The surface of the oxidoreductase covered by the nanobody lay mostly near the target's N-terminus, where a short helix led through an acidic loop into a β-strand. A histidine on another strand and a few outlying charged residues completed the site.

Target sequence: MTNGTRLKILSTSEHLADEVENATLLPNDADPTTLADRIETIARIDLHFPDFTDGRAYSQAYLLRRRLGFKGDLRATGDVLIDQLVQMQRTGFSSAVLKDGVDPADAKRQFERFPGYYQADAEKTNEKPEPT

Starting nanobody sequence: QVQLVESGGGSVQAGGSLRLSCAASGYTISNYVFAWFRQAPGKGDERVAVIYIRLGETNYADSVKGRFTISQDNAKNTVYLQMNSLKPEDTALYYCASFPETRISRSSYNWGQGTQVTVSS

Backbone model:
């Protein structure tokens, strides 16, 4: 599914600078099926975690990937902590924006403690453990 | 029908503060994203701050983080940019933009006309 795709970890300033055409924010209380008629034209969908314990964005991500077939960048925003990154990658997120005050380099080091999900880079994607 | 009017620009000495306002009319801002941009002479524009009105969440460019604060007053349908510890390199035309949170494309932005900020040494 997202085999060999690394979760891109961004700071809030990197996210601010990452302008793409045809992005959309889907608020945590919104139905992702409302995007169905334009799903093929959306470059990035930002999903929002109002609290790290809120599971609704995971459900939205599942529907977007599995039911609507969204192939673009699915980005986690809001209350995004290091501990959620593995679950976000497994759910189908392709990028995540860490809260201010969380060092992205530290997040990458801690994320690397789970080698089944981080070890694939472009050169080694097919030589290391496969996610799934 | 949508209009954004900036105010609060002017000249200040380095180290000073200014507060910019972006007043919206013709719509209620609740499901919109607001951003402040700046354009210095001879440079492209830079998005310096953004606020997601419904969520209350903010993001800043590294160049202004810790010095600038974006905020909202929904009763006045207005977004602010508080600029502290101003530097000469903050000199630029500052302008706000708004766009629906569900359709974030630069072609869909509603733009203000801008307000000049000049910071002298």
């Amino acid at each position: 599914m997202t085999n060999g795709t690394r979760l891109k970890i961004l700071s809030t300033s990197e996210h601010l600078a990452d302008e793409v055409e045809n992005a959309t924010l889907l608020p945590n209380d919104a139905d992702p099926t409302t995007l169905a008629d334009r799903i093929e034209t959306i470059a990035r969908i930002d999903l929002h975690f109002p609290d790290f314990t809120d599971g609704r964005a995971y459900s939205q991500a599942y529907l977007l990937r599995r039911r609507l077939g969204f192939k673009g960048d699915l980005r986690a925003t809001g209350d995004v902590l290091i501990d959620q990154l593995v679950q976000m990658q497994r759910t189908g997120f392709s990028s995540a924006v860490l809260k201010d005050g969380v060092d992205p380099a530290d997040a990458k080091r801690q994320f690397e403690r789970f080698p089944g999900y981080y070890q694939a880079d472009a050169e080694k994607t097919n030589e290391k453990p496969e996610p799934t | 029908q949508v209009q954004l009017v900036e105010s609060g620009g002017g000249s200040v000495q380095a180290g000073g503060s200014l507060r910019l306002s972006c007043a919206a009319s013709g719509y209620t801002i609740s499901n919109y994203v607001f951003a402040w941009f700046r354009q210095a002479p001879g440079k492209g524009d830079e998005r310096v701050a953004v606020i997601y009105i419904r969520l209350g969440e903010t993001n800043y460019a590294d160049s202004v983080k810790g010095r600038f604060t974006i905020s909202q007053d929904n009763a006045k349908n207005t977004v602010y940019l508080q600029m502290n510890s101003l530097k000469p390199e903050d000199t630029a035309l500052y302008y706000c933009a708004s766009f629906p949170e569900t359709r974030i494309s630069r072609s869909s932005y509603n733009w203000g006309q801008g307000t000049q900020v000049t910071v002298s040494s």

All structures and binding effects described here came from computational prediction, not from measurement. Residues are numbered sequentially along each chain, not by an antibody scheme.

In the starting model, the initial baseline, CDR3 ran along the target strand, with binder Glu101 and Ile104 making main-chain hydrogen bonds to it and Arg106 forming a salt bridge with target Glu19. CDR2 covered target Leu25, Pro27 and His48, while framework residues Arg47, Asp62 and Lys65 met the helix.

The first step, E57S in CDR2, was computed to be strongly unfavorable. Binder Glu57 had rested against target His48 and hydrogen-bonded to it, whereas the mutant could not be placed reliably on the target. Serine was probably too short to reach the imidazole ring.

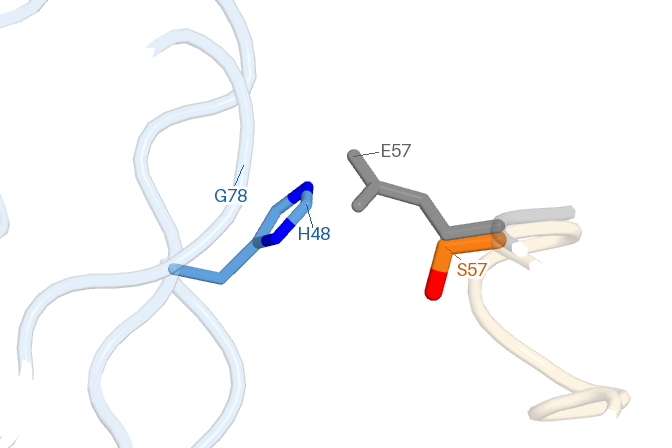
E57S beside target His48 and Gly78, with the old side chain in gray, the new one in orange and target residues in blue. The close-ups each come from a single predicted structure, whose polar contacts are dashed; the text goes by what most predictions agree on, which may be fewer bonds.

The CDR3 mutation I104H was predicted to be deleterious. Binder Ile104 had paired its backbone with target Asn22 and Ala23 and packed against Ala23 and Thr24. Histidine kept the packing and added a hydrogen bond to the Ala23 backbone, but lost the pairing with Asn22. A β-branched aliphatic residue may have supported the extended chain better.

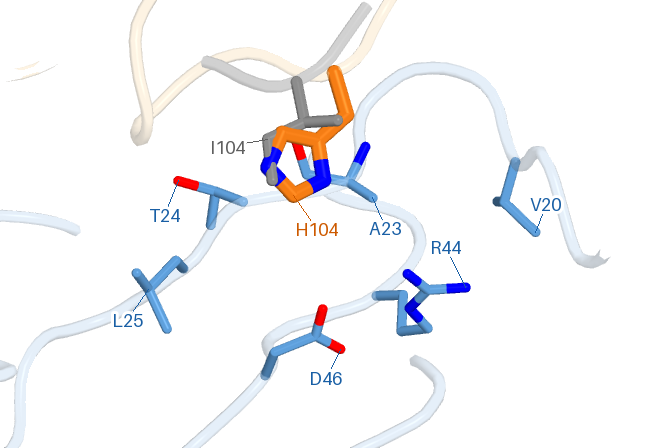
I104H with target Ala23, Thr24, Leu25 and their neighbors.

Y52H and L55G, made together in CDR2, had a strongly negative predicted effect. Both original side chains had lain against target Leu25, with Leu55 also touching target His48, and no dependable complex emerged without them. A smaller polar ring and a deleted side chain plausibly left this patch uncovered, although their effects could not be separated.

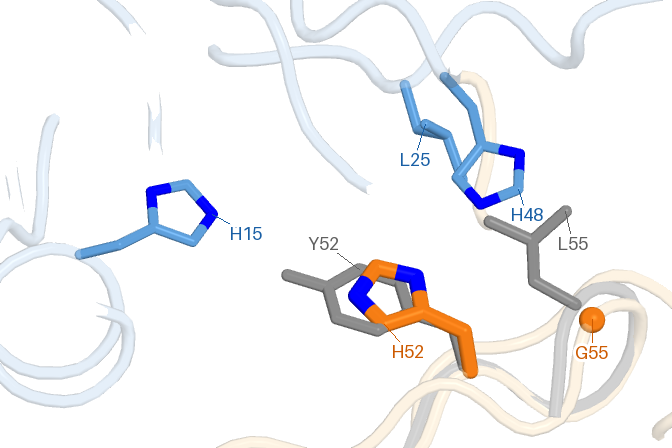
Y52H and L55G, overlaid on the baseline pose, with target His15, Leu25 and His48.

The charge reversal R106E in CDR3 was predicted to be highly deleterious. It removed the salt-bridge partner of target Glu19 and left the binding mode uncertain. A carboxylate here would probably be repelled by the acidic loop carrying target Glu19 and Glu21.

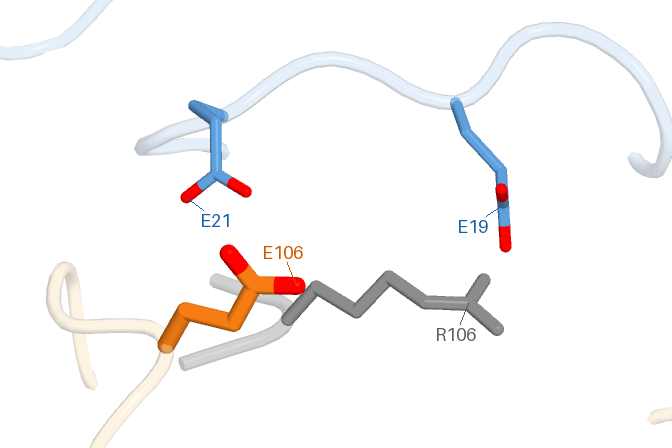
R106E, overlaid on the baseline pose, with target Glu19 and Glu21.

The next step combined L55R in CDR2 with T102L in CDR3 and was computed to be strongly unfavorable. Binder Leu55 had covered target Leu25 and His48, and the backbone of binder Thr102 had hydrogen-bonded to target Thr24 and Arg38. The mutant had no well-defined placement. Either a charge in a packing position or a disturbed CDR3 backbone could have been responsible.

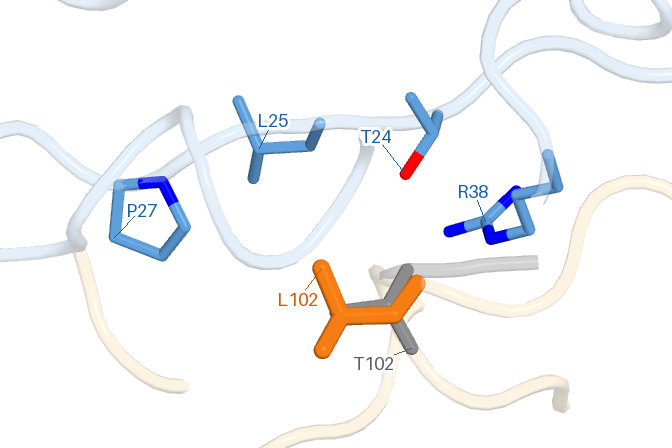
T102L, overlaid on the baseline pose, with target Thr24, Leu25, Pro27 and Arg38.

For I104V in CDR3, the predicted effect was negative. Valine retains β-branching but is one carbon smaller, which may have loosened the fit against target Ala23 and Thr24. The model was too uncertain to show which contacts survived.

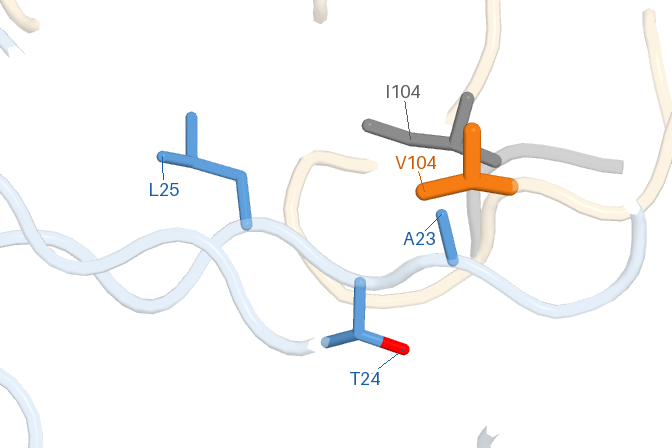
I104V with target Ala23, Thr24 and Leu25.

In CDR2, R54Y was predicted to be strongly deleterious. Binder Arg54 had lain on target Pro27 and formed a salt bridge with Asp29, and the tyrosine variant gave no trustworthy arrangement. An aromatic ring can stack on proline, so the missing charge or flexibility seemed the likelier cause.

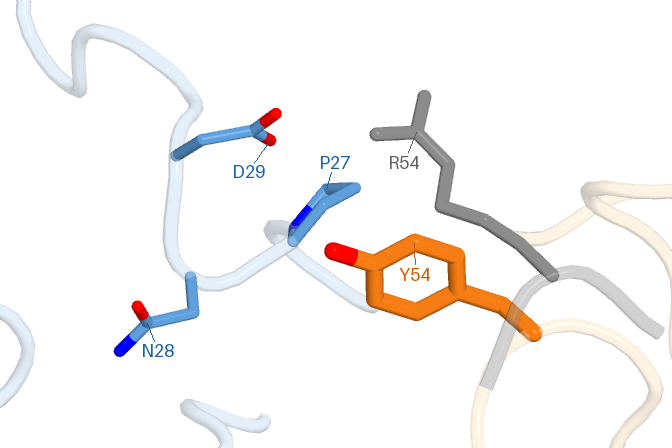
R54Y with target Pro27, Asn28 and Asp29.

Y52F, also in CDR2, was computed to be highly unfavorable. Binder Tyr52 had packed against target Leu25, which phenylalanine should also be able to do, yet the complex was no longer reliably predicted. The result suggested a role for the hydroxyl that the contacts did not reveal.

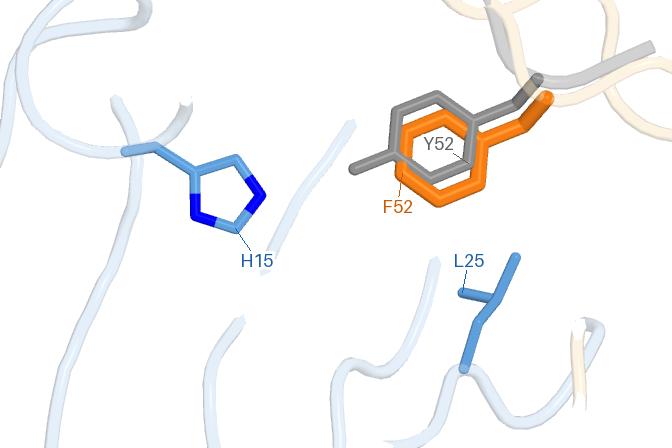
Y52F with target His15 and Leu25.

At the same position, Y52I had a strongly negative predicted effect. With a branched aliphatic group replacing the ring that had met target Leu25, the nanobody again found no settled orientation. Hydrophobicity alone appeared insufficient here.

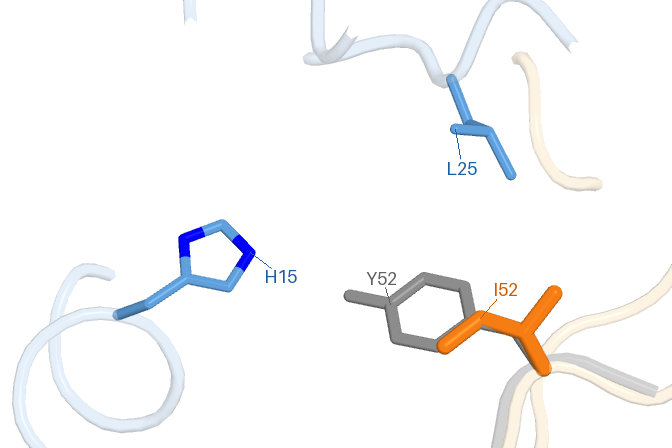
Y52I, overlaid on the baseline pose, with target His15 and Leu25.

The CDR3 mutation E101S was predicted to be neutral and was not carried forward. Like glutamate, serine touched target Leu25 and made a main-chain hydrogen bond with it. The carboxylate therefore seemed dispensable, as would be expected of a contact made largely through the backbone.

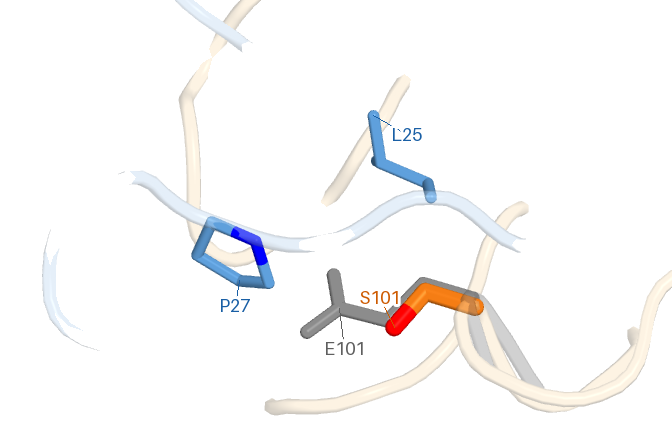
E101S with target Leu25 and Pro27.

R103F, further along CDR3, was computed to be favorable and became the new baseline. Binder Arg103 had lain against target Arg38, bringing positive charges together. Phenylalanine only grazed target Asn22, Ala23, Thr24 and Arg38, so the gain probably reflected relief of repulsion more than new packing.

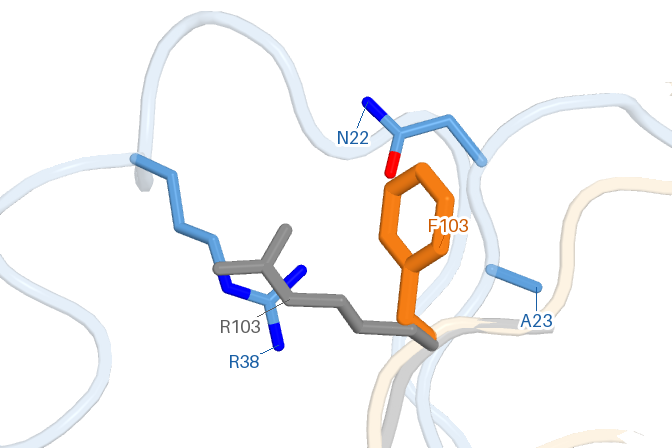
R103F with target Asn22, Ala23 and Arg38.

On this baseline, S108N in CDR3 was predicted to be beneficial and was retained. Neither serine nor asparagine made a persistent contact with the target, so the contacts did not explain the gain. An influence on loop conformation was one possibility.

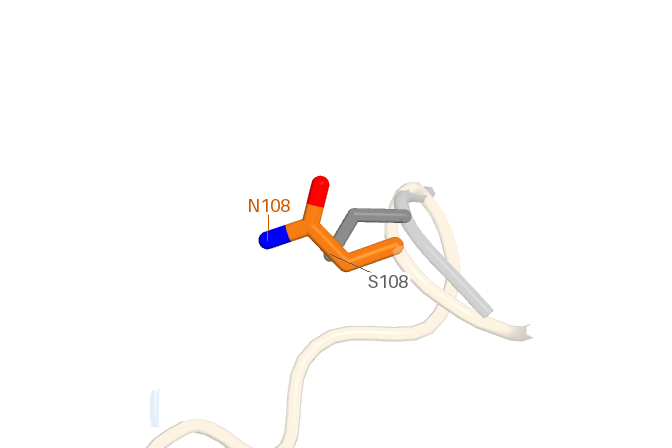
S108N, with no target residue near enough to be drawn.

The predicted effect of L55V in CDR2 was negative. Valine contacted target Leu25 and His48 just as leucine had. Since the partners were unchanged, any explanation was tentative, but the shorter side chain may have filled the space between them less well.

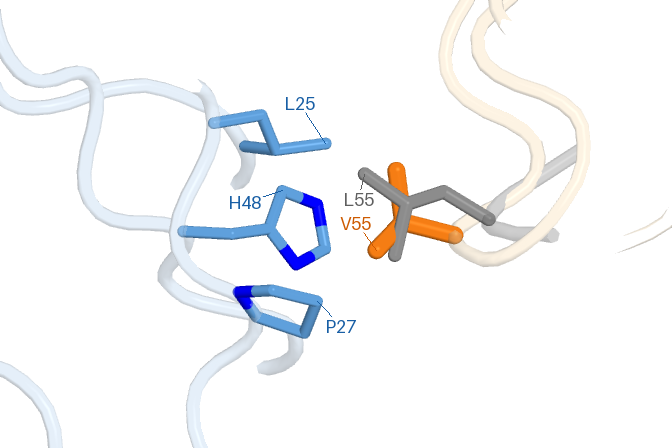
L55V with target Leu25, Pro27 and His48.

I104V, now made in the presence of Phe103 and Asn108, was computed to be strongly unfavorable. Valine preserved the main-chain pairing with target Asn22 and Ala23 and still packed against Ala23, but no longer against Thr24. This suggested that the reach of isoleucine mattered in addition to its backbone bonds.

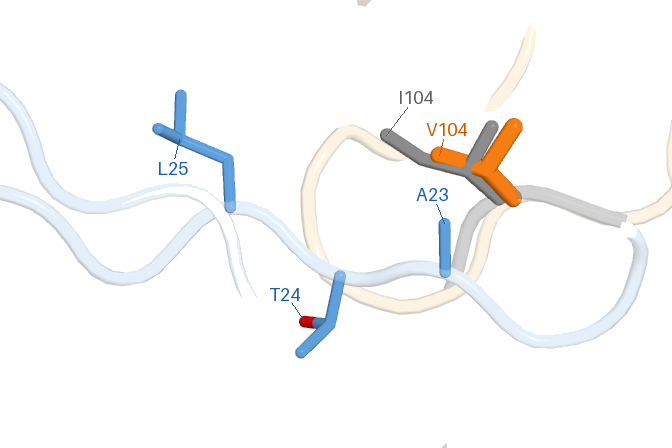
I104V beside target Ala23, Thr24 and Leu25.

Pairing I104V with R106K was predicted to be highly deleterious. Valine again lost target Thr24, while lysine gave up the salt bridge to target Glu19, instead lying against Glu21 and bonding to it through its own backbone. The hydrogen bond from binder Glu57 to target His48 also disappeared. Because I104V alone was already very costly, the contribution of lysine remained unclear.

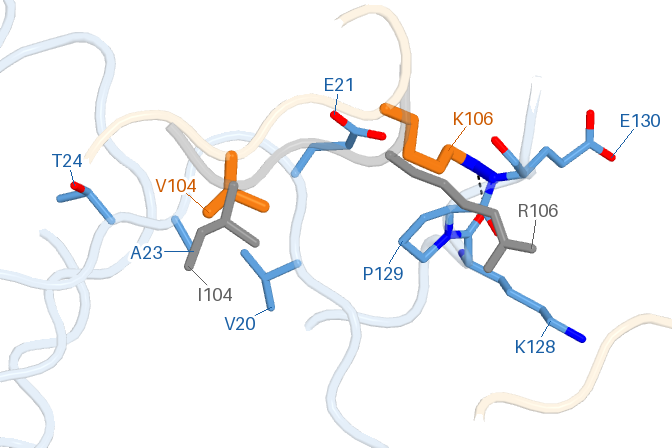
I104V and R106K with target residues including Val20, Glu21, Ala23 and Thr24.

Y52R in CDR2, together with the reversion F103R in CDR3, had a strongly negative predicted effect. In the baseline both aromatic residues made only glancing contacts, Tyr52 with target His15 and Leu25, and the double mutant could not be positioned with confidence. The reversion presumably restored the repulsion with target Arg38, while Y52R removed a tyrosine that had already proved hard to replace.

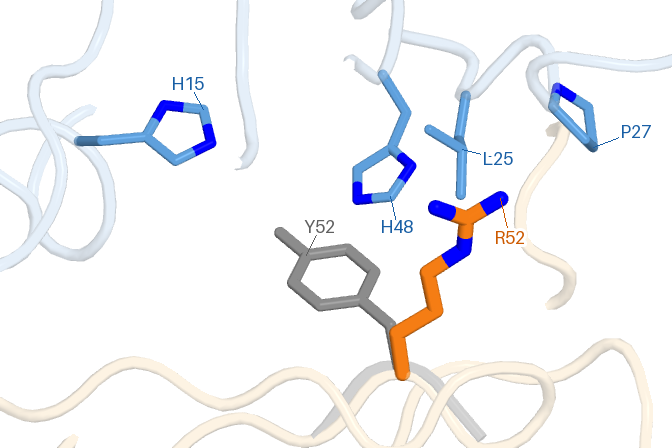
Y52R, overlaid on the baseline pose, with target His15, Leu25, Pro27 and His48.

V33I in CDR1, together with F103Y in CDR3, was computed to be favorable, and both mutations entered the baseline. Tyrosine packed against target Asn22, which phenylalanine had merely brushed, whereas binder residue 33 had no lasting target contact before or after. A ring with a polar tip may have suited this polar surface, but an indirect effect of Ile33 could not be excluded.

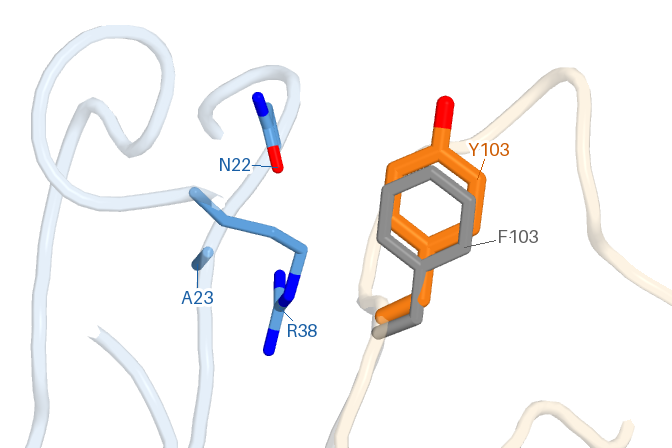
F103Y with target Asn22, Ala23 and Arg38.

The step combining L55V in CDR2 with E101L in CDR3 was predicted to be strongly deleterious. Binder Leu55 had rested on target His48 and binder Glu101 had paired with target Leu25, but the mutant yielded no reliable complex. L55V had been unfavorable on an earlier baseline, and leucine at position 101 may have added to the cost, though it was never examined alone.

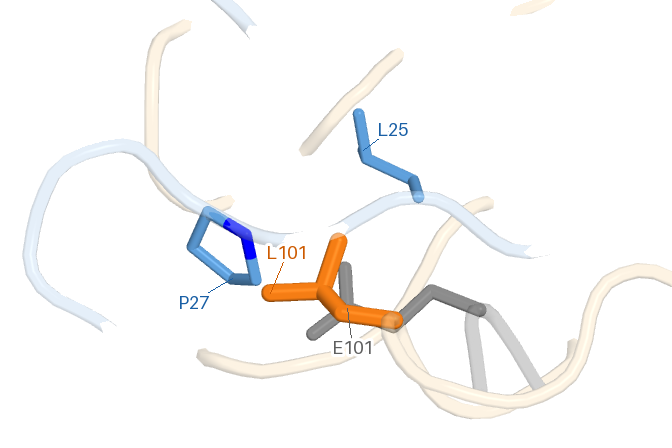
E101L with target Leu25 and Pro27.

The best design thus carried V33I, R103Y and S108N. Its interface was modelled with confidence, and its predicted advantage over the start was large.

Final nanobody sequence: QVQLVESGGGSVQAGGSLRLSCAASGYTISNYIFAWFRQAPGKGDERVAVIYIRLGETNYADSVKGRFTISQDNAKNTVYLQMNSLKPEDTALYYCASFPETYISRSNYNWGQGTQVTVSS

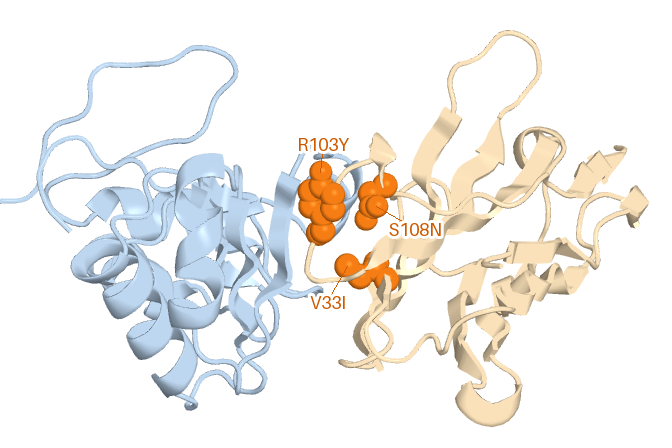
The whole final complex, with the target in pale blue, the binder in pale orange and side chains that differ from the start as orange spheres.

Taken together, the predictions favored a binder whose CDR3 paired with the target strand from Asn22 to Leu25. Isoleucine suited binder position 104 better than valine or histidine, arginine at 106 complemented target Glu19, and either glutamate or serine served at 101. Position 103, near target Arg38, preferred an uncharged aromatic residue. Away from direct contact, the models favored Asn108, and Ile33 at least in combination with Tyr103. In CDR2 they favored tyrosine at 52 against target Leu25, leucine at 55 and glutamate at 57 around target His48, and arginine at 54 on target Pro27, although its salt bridge to Asp29 was absent from the final model. The framework continued to meet the target helix but was never varied. The changes to avoid, on these predictions, were like charges beside target Glu19 or Arg38, shorter side chains at binder positions 55, 57 and 104, and even a conservative replacement of binder Tyr52.